The target was a PD(D/E)XK endonuclease domain-containing protein.

Target sequence: MEISEVHKWERAVTMLLNVLGWDLEWVGKEDKSWDAEGYSMYNRKVVIEMKFRDKYYEEKLLEKYKYDKLMELPDDIIKIYFVNDPKANYMFWLDKIDMPEPTELYCPSTTIWNSKKIKKQVYLLKENMASRINLNTN

Starting minibinder sequence: MDKRLKRFAEEFIDEGLDMVDKEPPDFKELQSKRIEELSEVLEEMANSRKDKEVVIKVRERLEDFVAQ

In silico complex, binder last:
Amino acid sequence: MEISEVHKWERAVTMLLNVLGWDLEWVGKEDKSWDAEGYSMYNRKVVIEMKFRDKYYEEKLLEKYKYDKLMELPDDIIKIYFVNDPKANYMFWLDKIDMPEPTELYCPSTTIWNSKKIKKQVYLLKENMASRINLNTN
Amino acid sequence: MDKRLKRFAEEFIDEGLDMVDKEPPDFKELQSKRIEELSEVLEEMANSRKDKEVVIKVRERLEDFVAQ
Repeated sequence: MEISEVHKWERAVTMLLNVLGWDLEWVGKEDKSWDAEGYSMYNRKVVIEMKFRDKYYEEKLLEKYKYDKLMELPDDIIKIYFVNDPKANYMFWLDKIDMPEPTELYCPSTTIWNSKKIKKQVYLLKENMASRINLNTN
Repeated sequence: MDKRLKRFAEEFIDEGLDMVDKEPPDFKELQSKRIEELSEVLEEMANSRKDKEVVIKVRERLEDFVAQ
């Protein structure tokens, strides 16, 4: 999927949540480690990282460096990892799940060395760790 | 496009709407504007008459959601 199409889908998810009562701004063009930010329908601060996959994998990959950057944010900010793939849409409430041990995988890089895969620490999240958006969470 | 658009429209929105707690927000004017903006983005991504029919159904479902 091309980056411009990914950005359109990120905006679409952001807009859908806003129809549902959230108050989000899409920030995927900015130099930030997440794609949307703002407030839930209950006026709680939230940030959302979004990933759109063209293939189904039973476990959803979240790079550890992304998780770490999200979790550097203050504790009163809710951190959500959203995944869309050919099977379903998944919502991981990172503050509520017990993260598995990280694993090393060879992953494509976004660095200038993208012709080489590098070892990265990742979390592999099972589908059953995903939950629906709880619009009443605190 | 058609497969992803259909999944967005039928599976995600249905799951999202069913998961939204009980009462939608009271801001109907704001939500109507937001539905229009979302519809415009989805129309930009639609490449066929079938895609456009899916977008129309999404809009109708969201308008019904807001109206209840």

All structures and binding effects described here were predicted by computation, and none should be taken as an experimental finding.

For the variant with E to T at position 15, R to T at position 34 and L to M at position 38, predicted affinity declined from that of the starting design. On the binder's second helix, R34 had formed a salt bridge with target D23 and hydrogen bonds to the backbone of target N18 and W22, while binder L38 lay against target A12, M15 and L16. The variant could not be placed reliably, but a short, neutral threonine seemed unlikely to replace arginine's bonds.

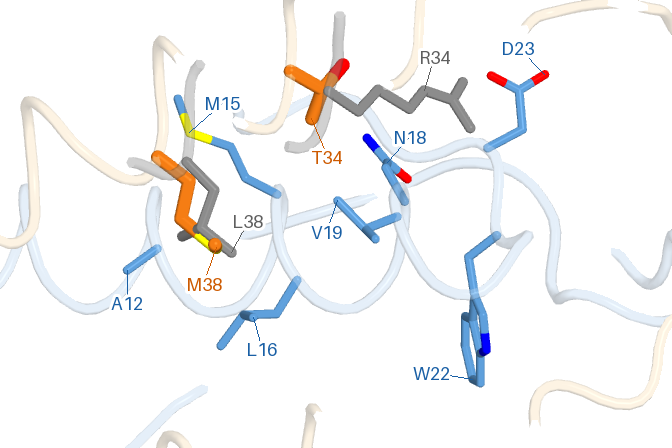
R to T at position 34 and L to M at position 38 near target M15, L16, N18 and D23, with old side chains gray, new ones orange and target residues blue. Dashes in these pictures mark polar contacts in a single prediction; only those that persist from model to model count as bonds in the text.

With A to V at position 9, I to L at position 13 and D to P at position 18, all in the first helix, modelled engagement with the target likely intensified. Binder V9 now grazed target L16, L13 traded isoleucine's packing on that residue for light contact with it and target L20, and P18 made no lasting contact. The benefit may have come through neighbors, since binder E11 gained hydrogen bonds to target N89 and binder F12 reached target L17. This became the best design so far.

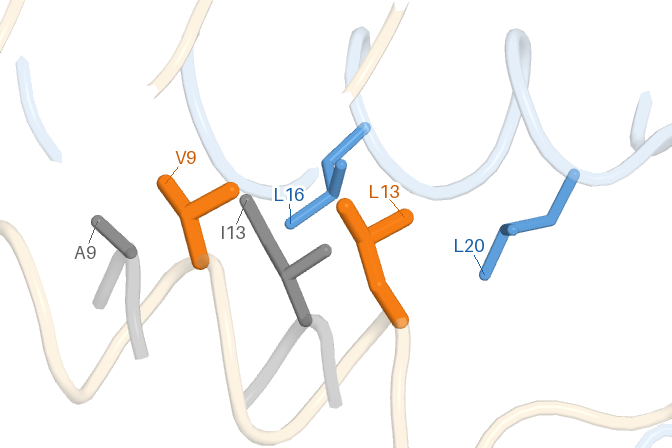
I to L at position 13 and A to V at position 9, with target L16 and L20.

Predicted binding after G to V at position 16, R to Y at position 34 and E to K at position 37 deteriorated. Binder G16 had made no stable contact, and E37 only brushed target M15. No dependable structure emerged, leaving the removal of the positive charge opposite target D23 as a plausible but unproven cause.

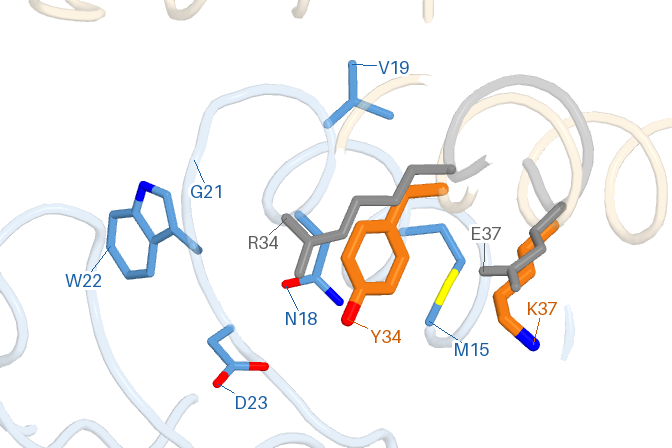
R to Y at position 34 and E to K at position 37, with target M15, N18, W22 and D23.

For the variant with F to Y at position 8, E to Y at position 15 and L to V at position 62, computed affinity fell. Binder F8, on the first helix, had nestled among target W9, A12, V13 and L16, where burying a tyrosine hydroxyl could be costly. However, binder E15 had rested on target R132 and binder L62 had skimmed target L16 and V19, and the new arrangement was too uncertain to single out a swap.

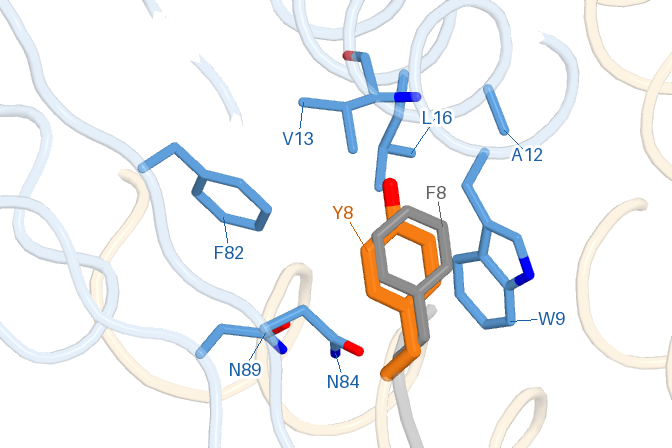
F to Y at position 8, with target W9, A12, V13 and L16.

The next variant carried E to Y at position 15, I to E at position 35 and E to R at position 44, and its modelled engagement likely faded sharply. Its placement was unresolved, but the earlier contacts suggested mismatches. Glutamate put a charge where binder I35 had met the nonpolar target V19. Arginine reversed the charge of binder E44, which had lain against target K8 and formed a salt bridge with target R11.

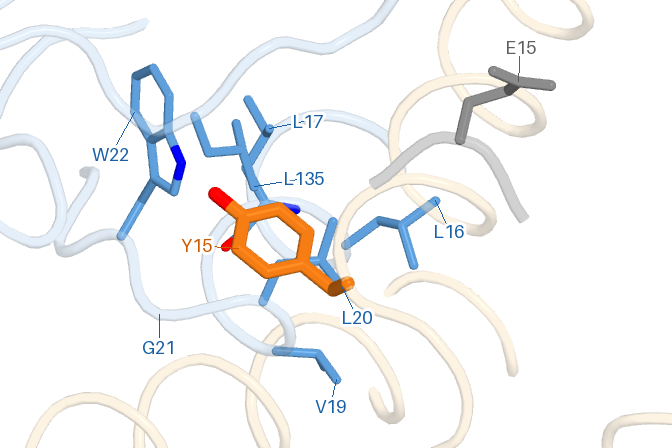
E to Y at position 15, overlaid on the earlier design's pose, with target L16, L17, V19, L20 and W22.

Predicted binding after D to I at position 14, E to D at position 15 and R to N at position 34 deteriorated greatly. Binder D14 had held no steady contact, whereas the other swaps shortened side chains that reached target R132 and D23. Asparagine could not supply a salt bridge to the latter, a possible explanation that no trustworthy structure was available to confirm.

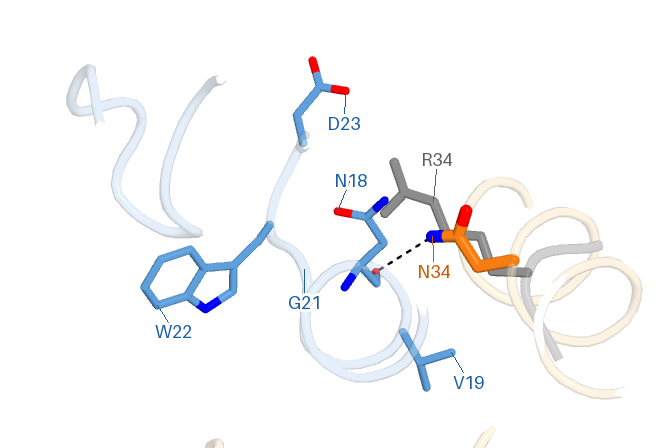
R to N at position 34, with target N18, V19, W22 and D23.

For the variant with V to T at position 20, Q to Y at position 31 and E to I at position 44, predicted affinity declined steeply. The binder's loop residue V20 had only grazed target M41, and Q31 had hydrogen-bonded to the backbone of target V19. The new contacts were uncertain, but isoleucine removed the negative charge facing target K8 and R11, which may have contributed.

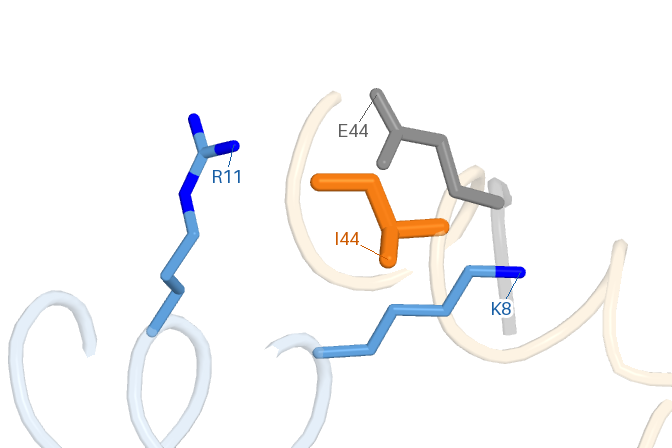
E to I at position 44, with target K8 and R11.

With V to I at position 9, F to Y at position 12 and L to F at position 38, computed engagement likely faded. Binder F12 had occupied a largely hydrophobic patch formed by target L16, L17, L20, F82, N89 and I133, and binder V9 and L38 also bordered target L16. Every swap added bulk around that leucine, so crowding was a reasonable inference, although the model settled on no clear binding mode.

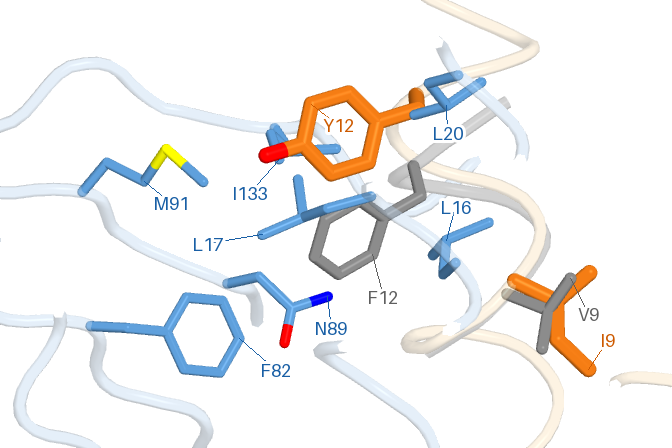
F to Y at position 12 and V to I at position 9, with target L16, L17, L20, F82 and I133.

Predicted binding after R to Q at position 4, E to Q at position 11 and E to S at position 37 worsened. Near the start of the first helix, binder Q4 kept arginine's contact with target W9 and its hydrogen bond to N84, but lost the salt bridge to target D54 and the bond to the R53 backbone. Binder Q11 kept its contacts and added a bond to the backbone of target K87, while S37 still brushed target M15. The losses at position 4 thus offered the likeliest explanation.

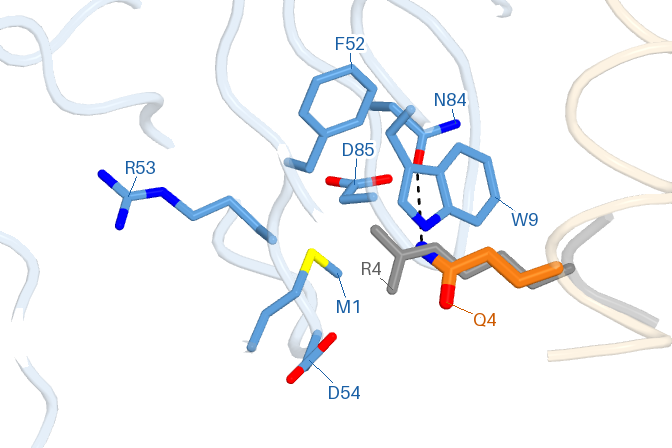
R to Q at position 4, with target W9, R53, D54 and N84.

For the variant with R to K at position 4, E to K at position 44 and L to R at position 62, expected affinity dropped markedly, and no reliable complex was obtained. Lysine preserved the charge at position 4 but lacked arginine's branched array of hydrogen-bond donors. The other swaps may also have hurt, placing positive charge where the binder had faced target K8 and R11 and, on the third helix, the nonpolar target L16 and V19.

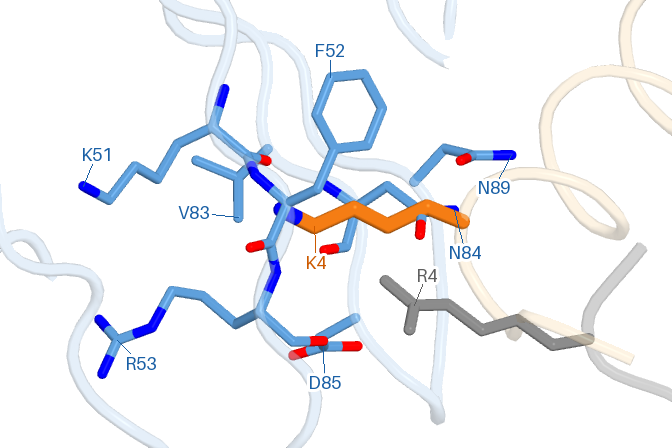
R to K at position 4, overlaid on the earlier design's pose, with target F52, R53, N84 and D85.

The variant with M to F at position 1, I to M at position 35 and L to Y at position 38 likely engaged the target far more weakly in the model. Binder M1 had lightly touched target E5 and W9, while I35 and L38 covered the target helix from A12 to V19. A large, partly polar tyrosine may have fitted that surface poorly, though its position could not be established.

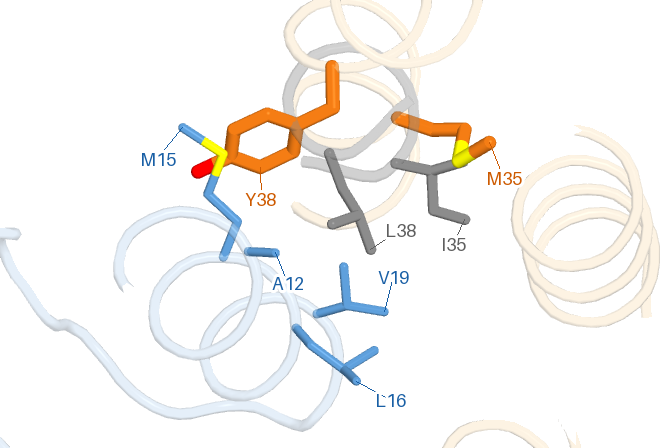
L to Y at position 38 and I to M at position 35, overlaid on the earlier design's pose, with target A12, M15, L16 and V19.

Computed binding after L to I at position 13, K to E at position 33 and E to G at position 44 deteriorated. Position 13 returned to its starting residue, and binder K33 had had no regular partner. The bound geometry remained in doubt, but glycine could not pair with target R11 and may also have loosened the binder's second helix.

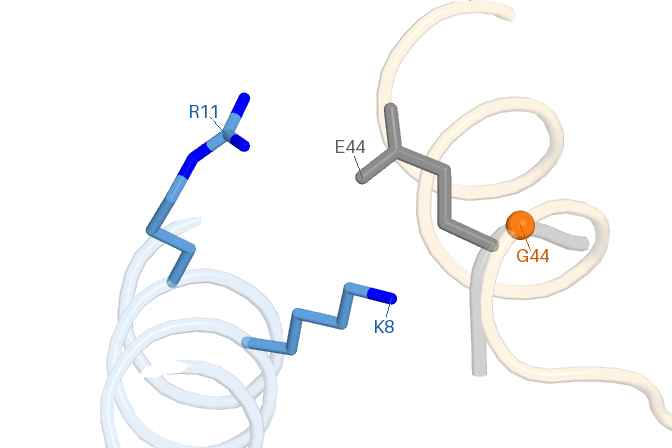
E to G at position 44, with target K8 and R11.

For the variant with P to E at position 24, S to T at position 39 and V to A at position 58, predicted affinity improved greatly. These sites, in a loop, the second helix and the third helix respectively, made no persistent target contact before or after. Elsewhere, binder E37 settled against target M15, and binder L38 and L62 against target V19, while packing was lost between binder I35, L38 and F65 and target V19, A12 and L20, respectively. The helices may have adjusted their fit, but the contacts did not explain so large a gain. This variant became the best design so far.

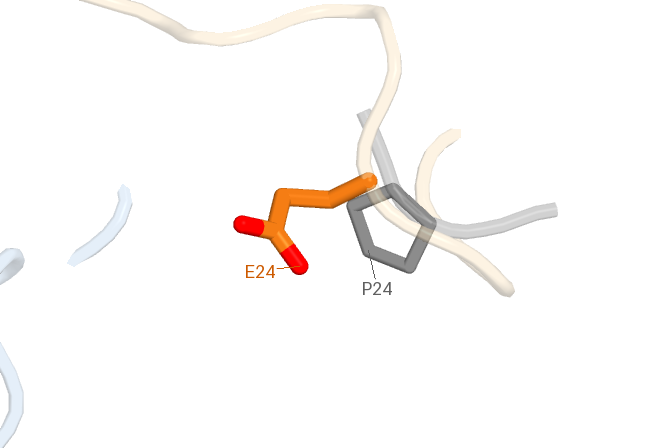
P to E at position 24, with no target residue near enough to be drawn.

With K to E at position 3, E to S at position 11 and Q to M at position 31, modelled engagement likely intensified. Binder M31 lost glutamine's hydrogen bond to the backbone of target V19 but stayed against that residue, a suitable partner for a nonpolar side chain. Binder S11 gave up glutamate's salt bridge to target R132 and its hydrogen bonds to N89, and position 3 still had no steady contact. These changes did not readily account for the improvement, and all three swaps were carried forward.

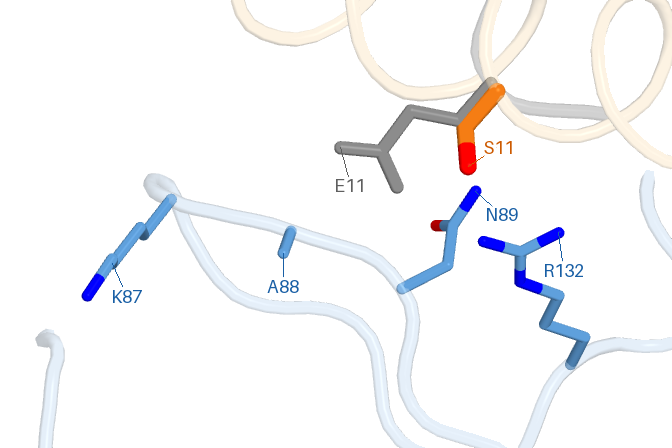
E to S at position 11, with target K87, A88, N89 and R132.

Predicted binding after R to N at position 4, R to E at position 7 and M to P at position 19 deteriorated severely. Binder R4 had lain against target W9, D85 and P86 and bonded to R53, D54 and N84, whereas asparagine merely grazed P86. Binder E7 lost arginine's hydrogen bond to the backbone of target P86, and P19 kept only a trace of methionine's contact with target M41 and none with N134. Both ends of the first helix appeared to have lost their hold.

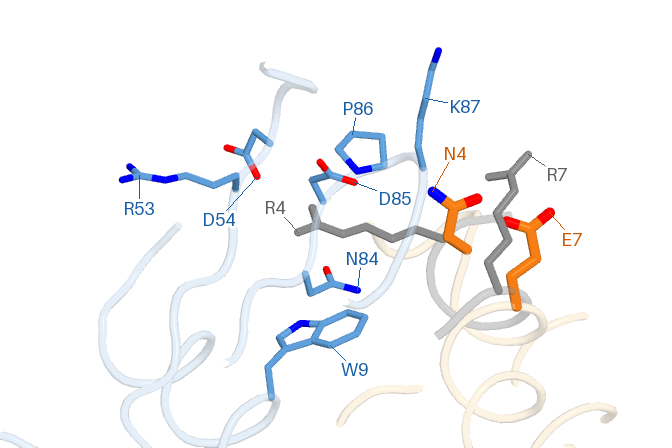
R to N at position 4 and R to E at position 7, with target W9, R53, D54, N84 and P86.

For the variant with R to Y at position 34, I to Y at position 35 and L to A at position 38, computed affinity declined sharply. Binder Y34 still lay against target N18 and V19, but offered D23 a hydrogen bond in place of a salt bridge and lost the bonds to the target backbone. Binder Y35, like isoleucine, only skimmed target V19. Binder A38 retained target M15 but no longer reached L16 or V19, so weaker polar pairing and poorer hydrophobic cover probably acted together.

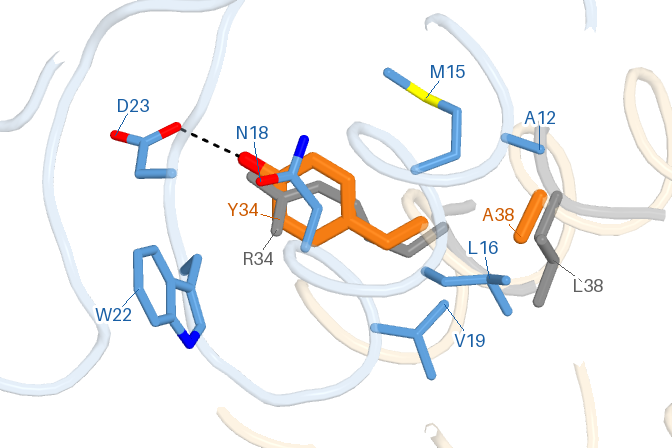
R to Y at position 34 and L to A at position 38, with target M15, L16, N18, V19 and D23.

The best design overall combined the three retained sets of swaps, giving the binder E3, V9, S11, L13, P18, E24, M31, T39 and A58. It was predicted to bind far better than the starting design, with a confidently modelled interface.

Final sequence: MDERLKRFVESFLDEGLPMVDKEEPDFKELMSKRIEELTEVLEEMANSRKDKEVVIKARERLEDFVAQ

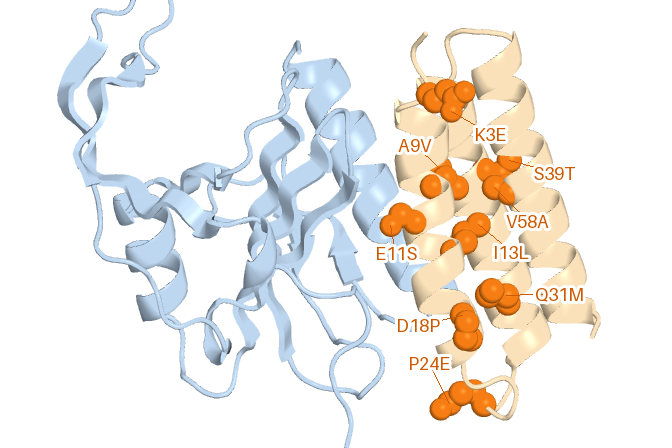
The whole final complex, with the target pale blue, the binder pale orange and side chains that differ from the start as orange spheres.

The predictions favored a binder that covered the nonpolar face of the target helix from W9 to L20. Binder F8 and F12 supplied aromatic rings, supported by aliphatic or methionine side chains at positions 17, 20, 31, 38, 41, 45 and 62. Complementary charges bordered this core, with binder R4 at target D54, binder R34 at target D23 and binder E44 at target R11. Both arginines also bonded to the target backbone, and binder E15 lay along target R132 and I133.

The predictions disfavored variants that replaced binder R4, E15, R34 or E44, added a hydroxyl to F8 or F12, exchanged L38, or put charge at position 35 or 62. Because swaps always came in groups, these preferences remained inferences. Every predicted gain preserved the two phenylalanines, L38 and those charged residues, and came with changes at the margins of the interface or outside it.